The target is the glycine cleavage system H protein from Pentapetalae: MALRLFASRAASRLGISLLPRSYATVVGDLKYTDSHEWVKVEGNSATIGITDHAQEHLGDVVYVELPEEGAAVSQGTAFGAVESVKASSDVNSPISGTVTEVNNEVGDSPGLVNSSPYEKGWIIKVDLSSSDELNSLMDADKYSKFCEEEDAKH

The starting design is a helical minibinder of 68 residues: MSEEEKRELMVKRMEKNIELFLELTGPNPERVAFAKERFEDLLKTGFTKEEAKRFMRELFRELRERLQ

Predicted complex (target, then binder):
């Protein structure tokens, strides 16, 4: 129901300052997709995960479908999935390349996707086959605006 | 195992696993452990990783339909 709004109103009457915690974070040095994946490029290596926005909309993640090391991934094509009781999301690759690492810690502890989406919750690392694909991805500012517009349609 | 035998076993496991998951009332760690164990059990039974992944996708789809 409106329990969170009620708690916020009660804190205001008592003179207690509540900081909003509902807004998703966006990291400035990453590139983003319109399906809510992020990529961090370091040399020819790309690290991929889902955004804070995505994990909030999914709810508690209970299972992550991981690819194999050595598998090929293609820009815009699903390589895995994130499952919660509430929702499911394919994880689409932001770029093309070959999977060099799979985060088995996320396989064992899927909640890392929720608690640490940009750090411990990464999913795969990829050896890039084309750096030009990065040009089609959103920067942080565009992605933040995209999320605001997407959320406003509710 | 033949493709037909795999299909029959997947159906039986899907039905059982849906019932077991719906009985889970505890915190998120129980649901995580359940999901991991189901994937591992499929591999131990002789399904390929690709087949096990398809099963897990269907399992979660069915669970969500029943919880809505």
């Amino acid at each position: 129901m409106a329990l969170r709004l009620f708690a916020s109103r009660a804190a205001s009457r008592l003179g207690i300052s509540l900081l909003p915690r509902s807004y998703a974070t966006v990291v400035g040095d990453l590139k983003y997709t319109d399906s809510h994946e992020w990529v961090k490029v370091e040399g020819n290596s790309a690290t991929i995960g889902i955004t804070d926005h995505a994990q909030e909309h999914l709810g508690d993640v209970v299972y992550v479908e991981l690819p194999e090391e050595g598998a090929a991934v293609s820009q815009g094509t699903a390589f895995g999935a994130v499952e919660s009781v509430k929702a499911s999301s394919d994880v689409n690759s932001p770029i093309s390349g070959t999977v060099t690492e799979v985060n088995n810690e996320v396989g064992d502890s899927p909640g890392l996707v929720n608690s640490s989406p940009y750090e411990k919750g990464w999913i795969i690392k990829v050896d890039l086959s084309s750096s030009d694909e990065l040009n089609s991805l959103m920067d942080a500012d565009k992605y933040s605006k995209f999320c605001e517009e997407e959320d406003a349609k509710h | 195992m033949s493709e037909e035998e795999k299909r029959e076993l997947m159906v039986k496991r899907m039905e059982k696993n849906i019932e077991l998951f719906l009985e889970l009332t505890g915190p998120n760690p129980e649901r995580v452990a359940f999901a991991k164990e189901r994937f591992e059990d499929l591999l131990k039974t002789g399904f390929t990783k690709e087949e096990a992944k398809r099963f897990m996708r269907e399992l979660f789809r069915e669970l969500r339909e029943r919880l809505q």

The site centers on target strands carrying V62, Y63, E65, E83 and D90, with nearby loops holding E68 and V85 and a helical stretch holding D108 and P110. It offers a hydrophobic patch among acidic side chains, which the starting binder meets mainly with helices 2 and 3. All structures and binding changes here are computational predictions, not observations.

Each trial makes substitutions in the best binder so far, called the reference, and is compared with it.

What happens with N28H and F60L, when loop residue N28 only grazes target D60, V61 and V62, and F60 in helix 3 rests against target V62, Y63 and E83? The pair is computed to be strongly unfavorable, and the binder has no reliable placement. Histidine may disturb the loop, or leucine may cover less of the patch in this setting, but the two effects cannot be separated.

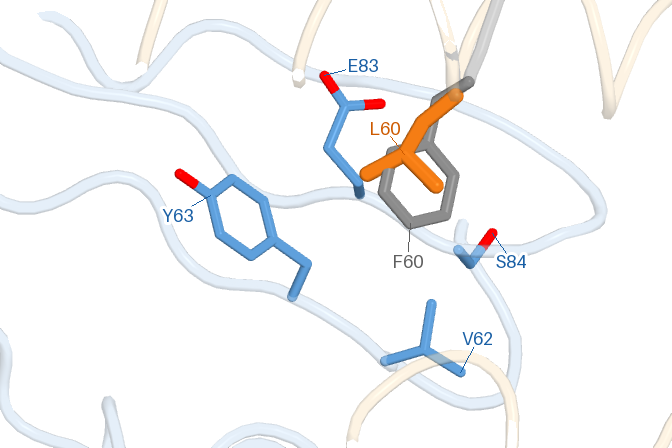
F60L is overlaid on the earlier pose near target V62, Y63 and E83, with the old side chain gray, the new one orange and target residues blue. These views use one predicted model apiece and draw its polar contacts as dashes; the description keeps to bonds found in a majority of the models.

Suppose that lightly touching loop residue changes through N28P, while K49E replaces a helix 3 lysine that forms a salt bridge with target E68? This is computed to be highly unfavorable, with no dependable pose. Glutamate would put like charges face to face, and proline restricts the backbone, so either could be responsible.

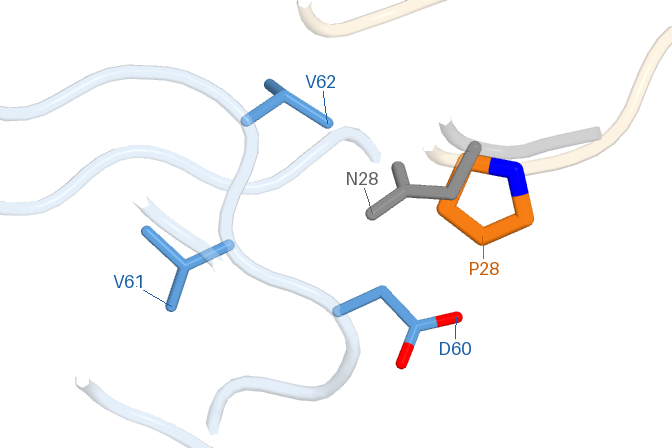
N28P is shown beside target D60, V61 and V62.

How do F21I and R57A fare, given that F21 in helix 1 touches target V85 and R57 in helix 3 forms salt bridges with target E65 and D90? Together they are computed to be very unfavorable, leaving the binding mode uncertain. Alanine cannot pair with either acid, and the shorter isoleucine may not reach the valine.

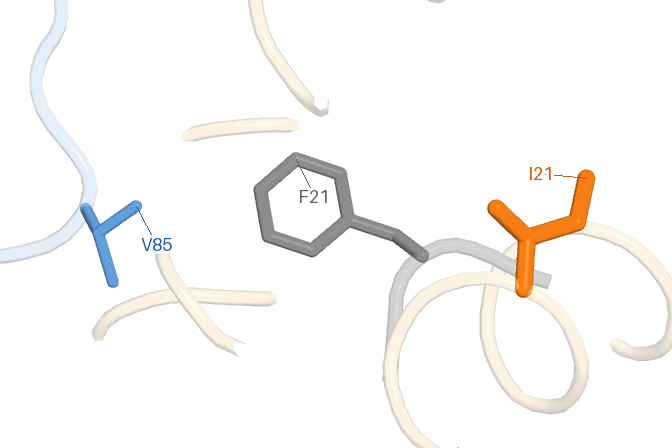
F21I is overlaid on the earlier pose next to target V85.

Would tyrosines, F21Y and R57Y, serve at that same valine contact and those same salt bridges? They are computed to be unfavorable by a wide margin, and no convincing complex forms. Tyrosine lacks the charge that suits position 57's acidic neighbors, and at 21 it brings a hydroxyl to a nonpolar contact. Either may be costly.

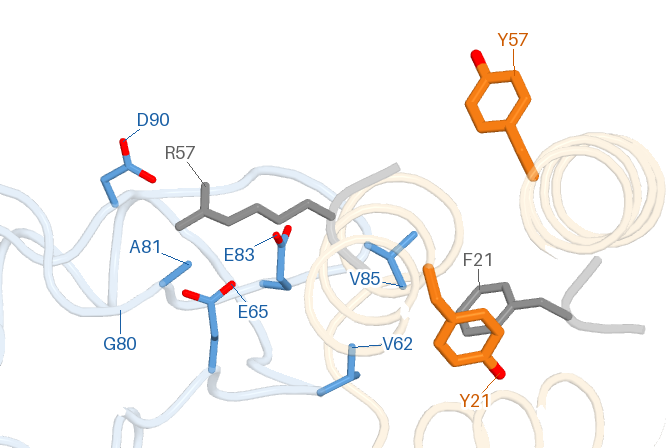
R57Y and F21Y are overlaid on the earlier pose among target V62, E65, E83, V85 and D90.

What about F21W, enlarging the ring against target V85, with F60Q, replacing the ring against target V62, Y63 and E83? The combination is computed to be sharply unfavorable, without a settled pose. Tryptophan may crowd its surroundings, or flexible, polar glutamine may cover the patch poorly.

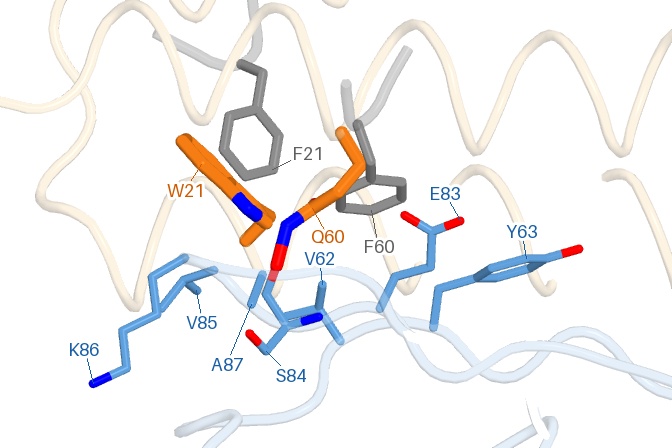
F60Q and F21W are shown with target V62, Y63, E83 and V85.

What follows from R31L, where a helix 2 arginine leans on target V85, and F60H, at the ring meeting target V62, Y63 and E83? This trial is computed to be strongly favorable and becomes the reference. The binder shifts: L31 has no lasting target contact, and H60 keeps Y63 and E83 but leaves V62. In helix 2, binder V32 loses target V62 and P110, and binder A35 loses target Y63. In helix 1, binder R13 gains a hydrogen bond to target N104, contact with G107 and a salt bridge with D108. The gain plausibly comes from bringing helix 1 further into play, though neither substitution can be credited alone.

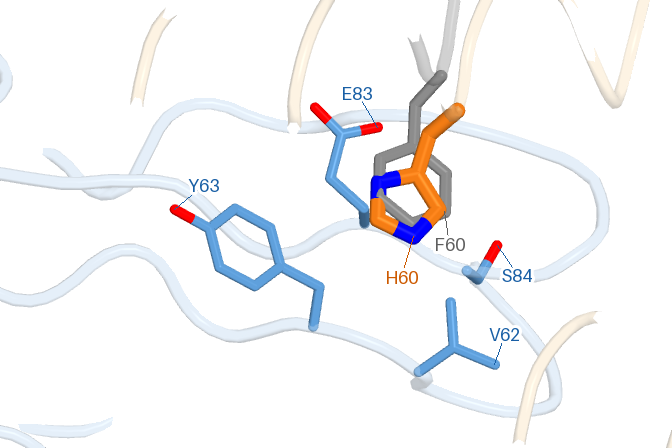
F60H is shown against target V62, Y63, E83 and S84.

With binder R13 now engaging target N104, G107 and D108, and binder R57 still paired with target E65 and D90, what do R13Q and R57Y do? The result is computed to be heavily unfavorable, and the binder's position becomes unreliable. Two positive charges disappear from opposite an acidic surface, which probably matters, although their shares are unknown.

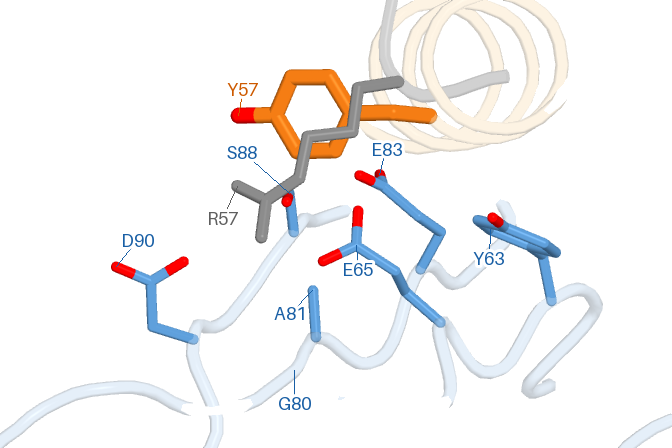
R57Y is overlaid on the earlier pose near target E65, E83 and D90.

Consider K49R, at the salt bridge to target E68, with R64Q, whose helix 3 arginine pairs with target E83, hydrogen bonds to the backbone of S84 and A87, and lies along V85 to A87: how does the binder respond? The change is computed to be deeply unfavorable, yielding no trustworthy pose. Since K49R preserves charge, suspicion falls more on glutamine, which is shorter and neutral, but this is an inference.

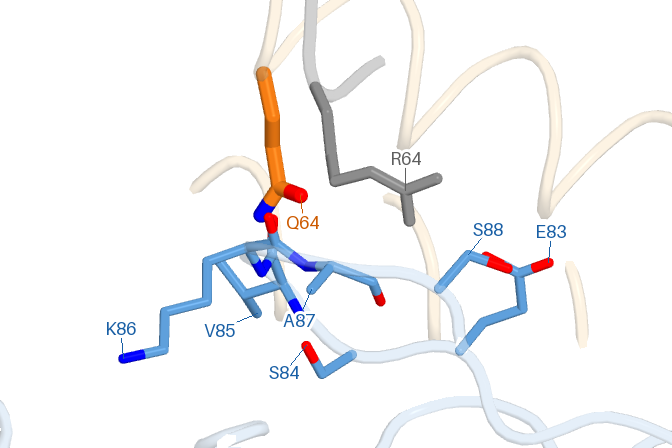
R64Q is overlaid on the earlier pose beside target E83 through S88.

What if R13G removes the side chain reaching target N104, G107 and D108, while F21Y alters a ring that now touches both target V62 and V85? Their joint effect is computed to be very unfavorable, with the placement unresolved. Glycine gives up the side-chain bonds and tends to loosen helices, while the tyrosine hydroxyl may sit poorly between valines.

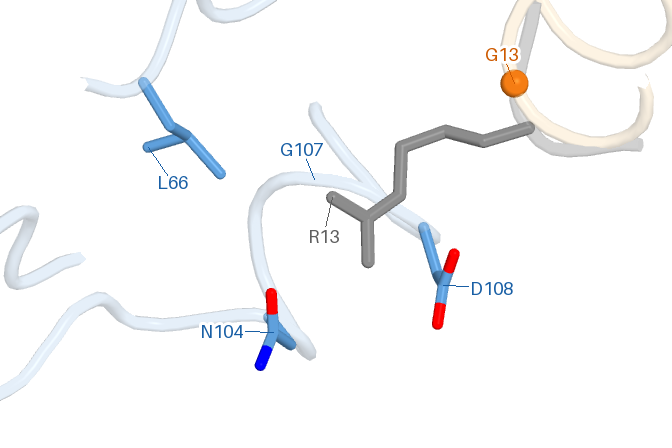
R13G is overlaid on the earlier pose near target N104, G107 and D108.

How does the design take F39L, at a helix 2 position that no longer holds a target contact, and H60L, where histidine meets target Y63 and E83? The pair is computed to be favorable, plainly so, and is carried forward as the reference. L39 also stays off the target, while L60 touches V62 as well as Y63 and E83. Binder R57 adds contact with target A81, a salt bridge with E83 and a hydrogen bond to S88. Hydrogen bonds from binder R13 to target N104 and from binder N17 to the target G107 backbone are lost, as is binder L20's contact with target P110.

Leucine probably suits the hydrophobic patch in this pose, though F39L may help indirectly. L60 also appeared in the unfavorable first trial, so its effect apparently depends on the accompanying residues or the pose.

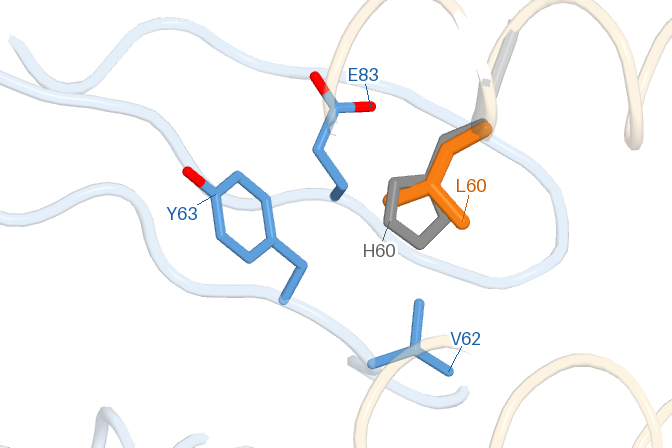
H60L is shown with target V62, Y63 and E83, the old binder overlaid on the new pose.

Do L22R in helix 1 and K36V in helix 2 matter, when neither old residue keeps a steady hold on the target? They are computed to be strongly unfavorable, and no credible pose emerges. Interface contacts do not explain this. A charge replacing leucine, or a valine poorly suited to a helix, might unsettle the binder's own fold.

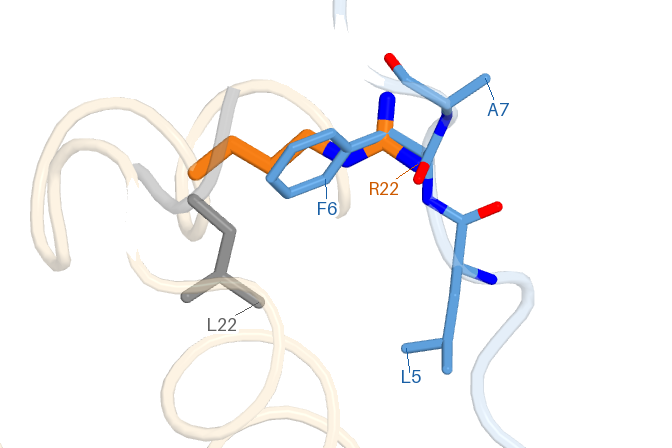
L22R is overlaid on the earlier pose with target L5, F6 and A7.

What comes of R13H, where arginine touches target G107 and pairs with D108, alongside E19Q, a helix 1 position free of steady target contacts? The effect is computed to be about neutral, so the reference stands. H13 hydrogen bonds to D108, and Q19 remains unengaged. A polar bond may be enough to replace this salt bridge.

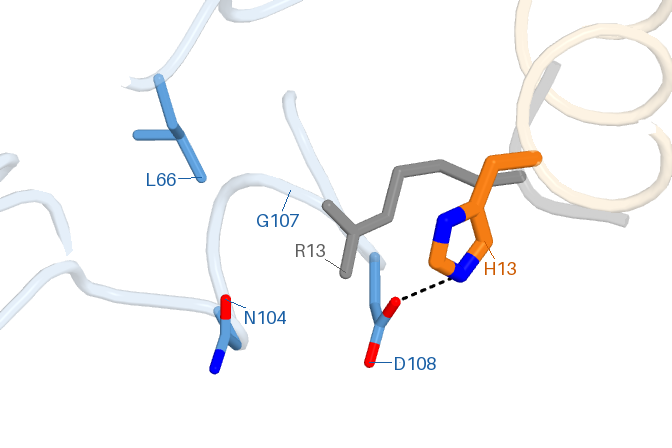
R13H is shown near target N104, G107 and D108.

And K16Y with K49H, replacing a helix 1 lysine that hydrogen bonds to the backbone of target D108 and the lysine paired with target E68? Binding is computed to be essentially unchanged, and neither is kept. Y16 rests on target P110, while H49 touches and hydrogen bonds to E68. Binder R13 regains hydrogen bonds to target N104 and binder R57 adds contact with target E83, but binder K53 loses its bond to the target L66 backbone. These exchanges seem to balance.

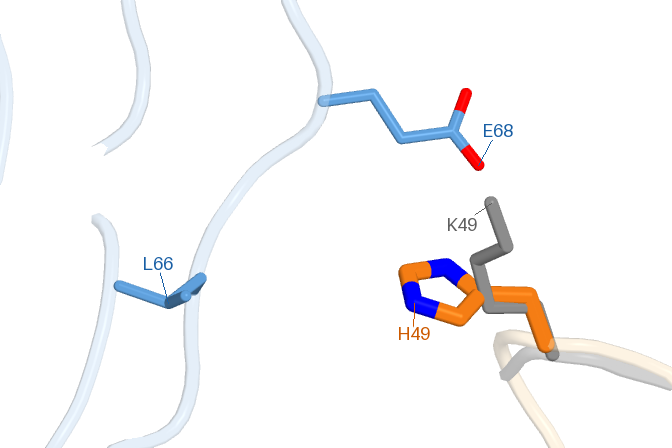
K49H is shown beside target L66 and E68.

How about V11D, at a helix 1 position without steady target contact, and R64K, at the arginine gripping target E83 and the stretch from S84 to A87? This is computed to be severely unfavorable, with no well-defined complex. Lysine retains the charge but lacks arginine's broad, multiply bonding tip, a shortcoming it shares with glutamine. Aspartate could equally be disturbing helix 1.

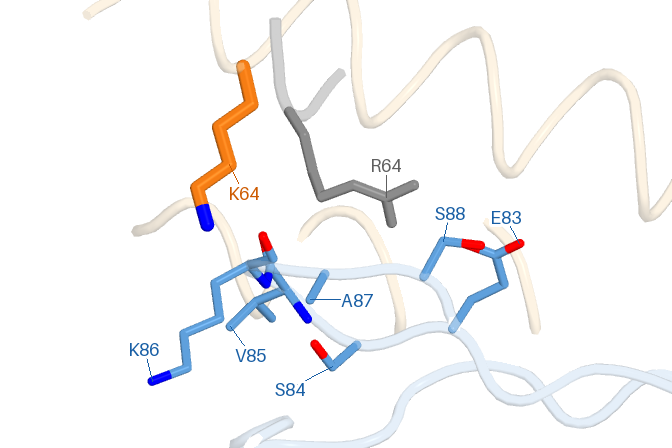
R64K is overlaid on the earlier pose along target E83 through S88.

What does R13K do at the contact with target G107 and D108, joined by E40K at a helix 2 position that makes no lasting target contact? The pair is computed to be roughly neutral and is not adopted. K13 only brushes D108, and K40 finds no partner. Binder K16 loses its bond to the target D108 backbone, while binder R57 adds contact with target E83. This edge of the interface appears to tolerate some loosening.

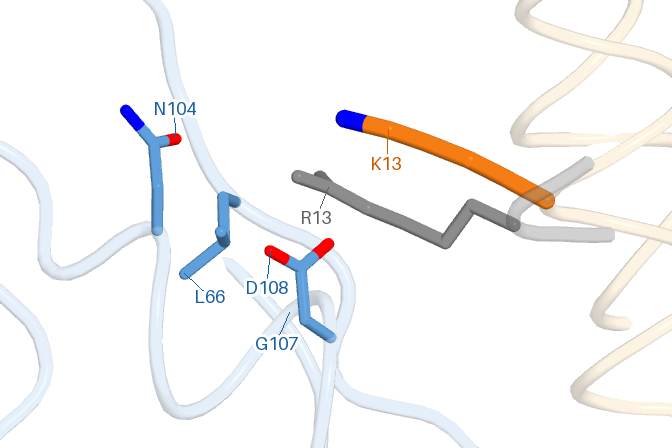
R13K is shown with target N104, G107 and D108.

Where do E23D and L60I lead, when E23 in helix 1 has no steady target partner and L60 covers target V62, Y63 and E83? The outcome is computed to be about even, leaving the reference in place. D23 stays unengaged, and I60 touches the same three residues. Binder R13, N17 and L20 recover their contacts with target N104, G107 and P110 respectively, while N17 leaves target Y63. Two similarly sized aliphatic side chains seem to serve alike here.

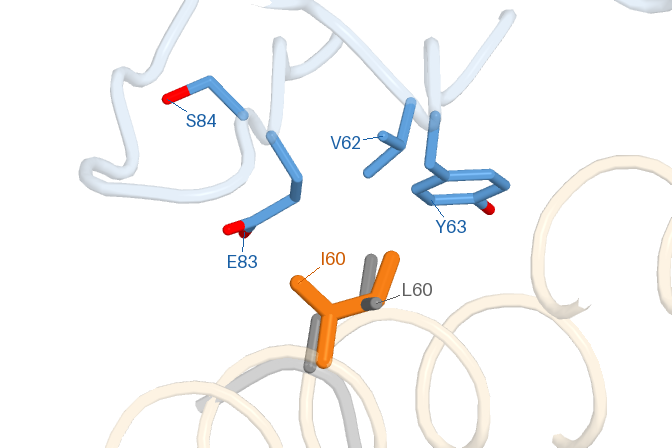
L60I is shown against target V62, Y63 and E83.

What results from E23I, at that same unengaged position, with K53S, whose helix 3 lysine touches target E65, hydrogen bonds to the L66 backbone and pairs with E68? Again the effect is computed to be near neutral, and the reference holds. I23 gains no steady contact, and S53 retains only E65. Binder K49 takes over the bond to target L66, binder R57 pairs with target E65, and binder N17 adds contact with target V62, so neighbors probably compensate.

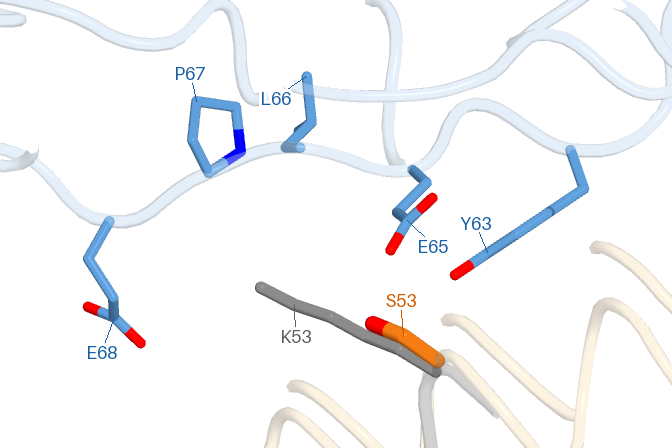
K53S is shown near target E65, L66 and E68.

The best design overall carries R31L, F39L and F60L, the last reached by way of histidine. It is computed to be much more favorable than the start, with a confidently modelled interface: MSEEEKRELMVKRMEKNIELFLELTGPNPELVAFAKERLEDLLKTGFTKEEAKRFMRELLRELRERLQ

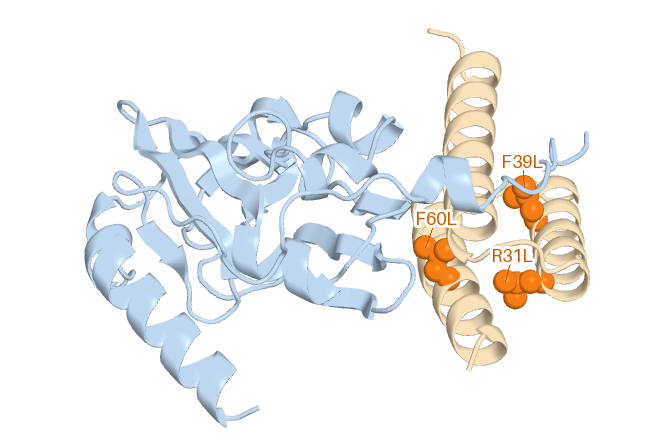
The whole final complex shows the target in pale blue, the binder in pale orange and the side chains that differ from the start as orange spheres.

The predictions favor a binder that lays helices 1 and 3 across the site and covers target V62, Y63 and V85 with nonpolar side chains. Binder L20, F21, L24, M56 and L60 supply that cover, helped by N17 and T25. In this pose, position 60 takes leucine or isoleucine, and phenylalanine is the safest choice at 21.

Around that patch, the predictions favor arginine at binder 57, facing target E83 and D90, and at 64, facing target E83 and the adjoining loop. Every trial replacing F21, R57 or R64 is computed to be strongly unfavorable, although each includes a second substitution. The edges are more forgiving: binder 13 accepts arginine, histidine or lysine near target D108, 49 accepts lysine or histidine near target E68, 16 tolerates tyrosine and 53 tolerates serine. The predictions argue against placing an acid opposite target E68, stripping the charge from the central arginines, or assuming that a position without target contacts is free to change.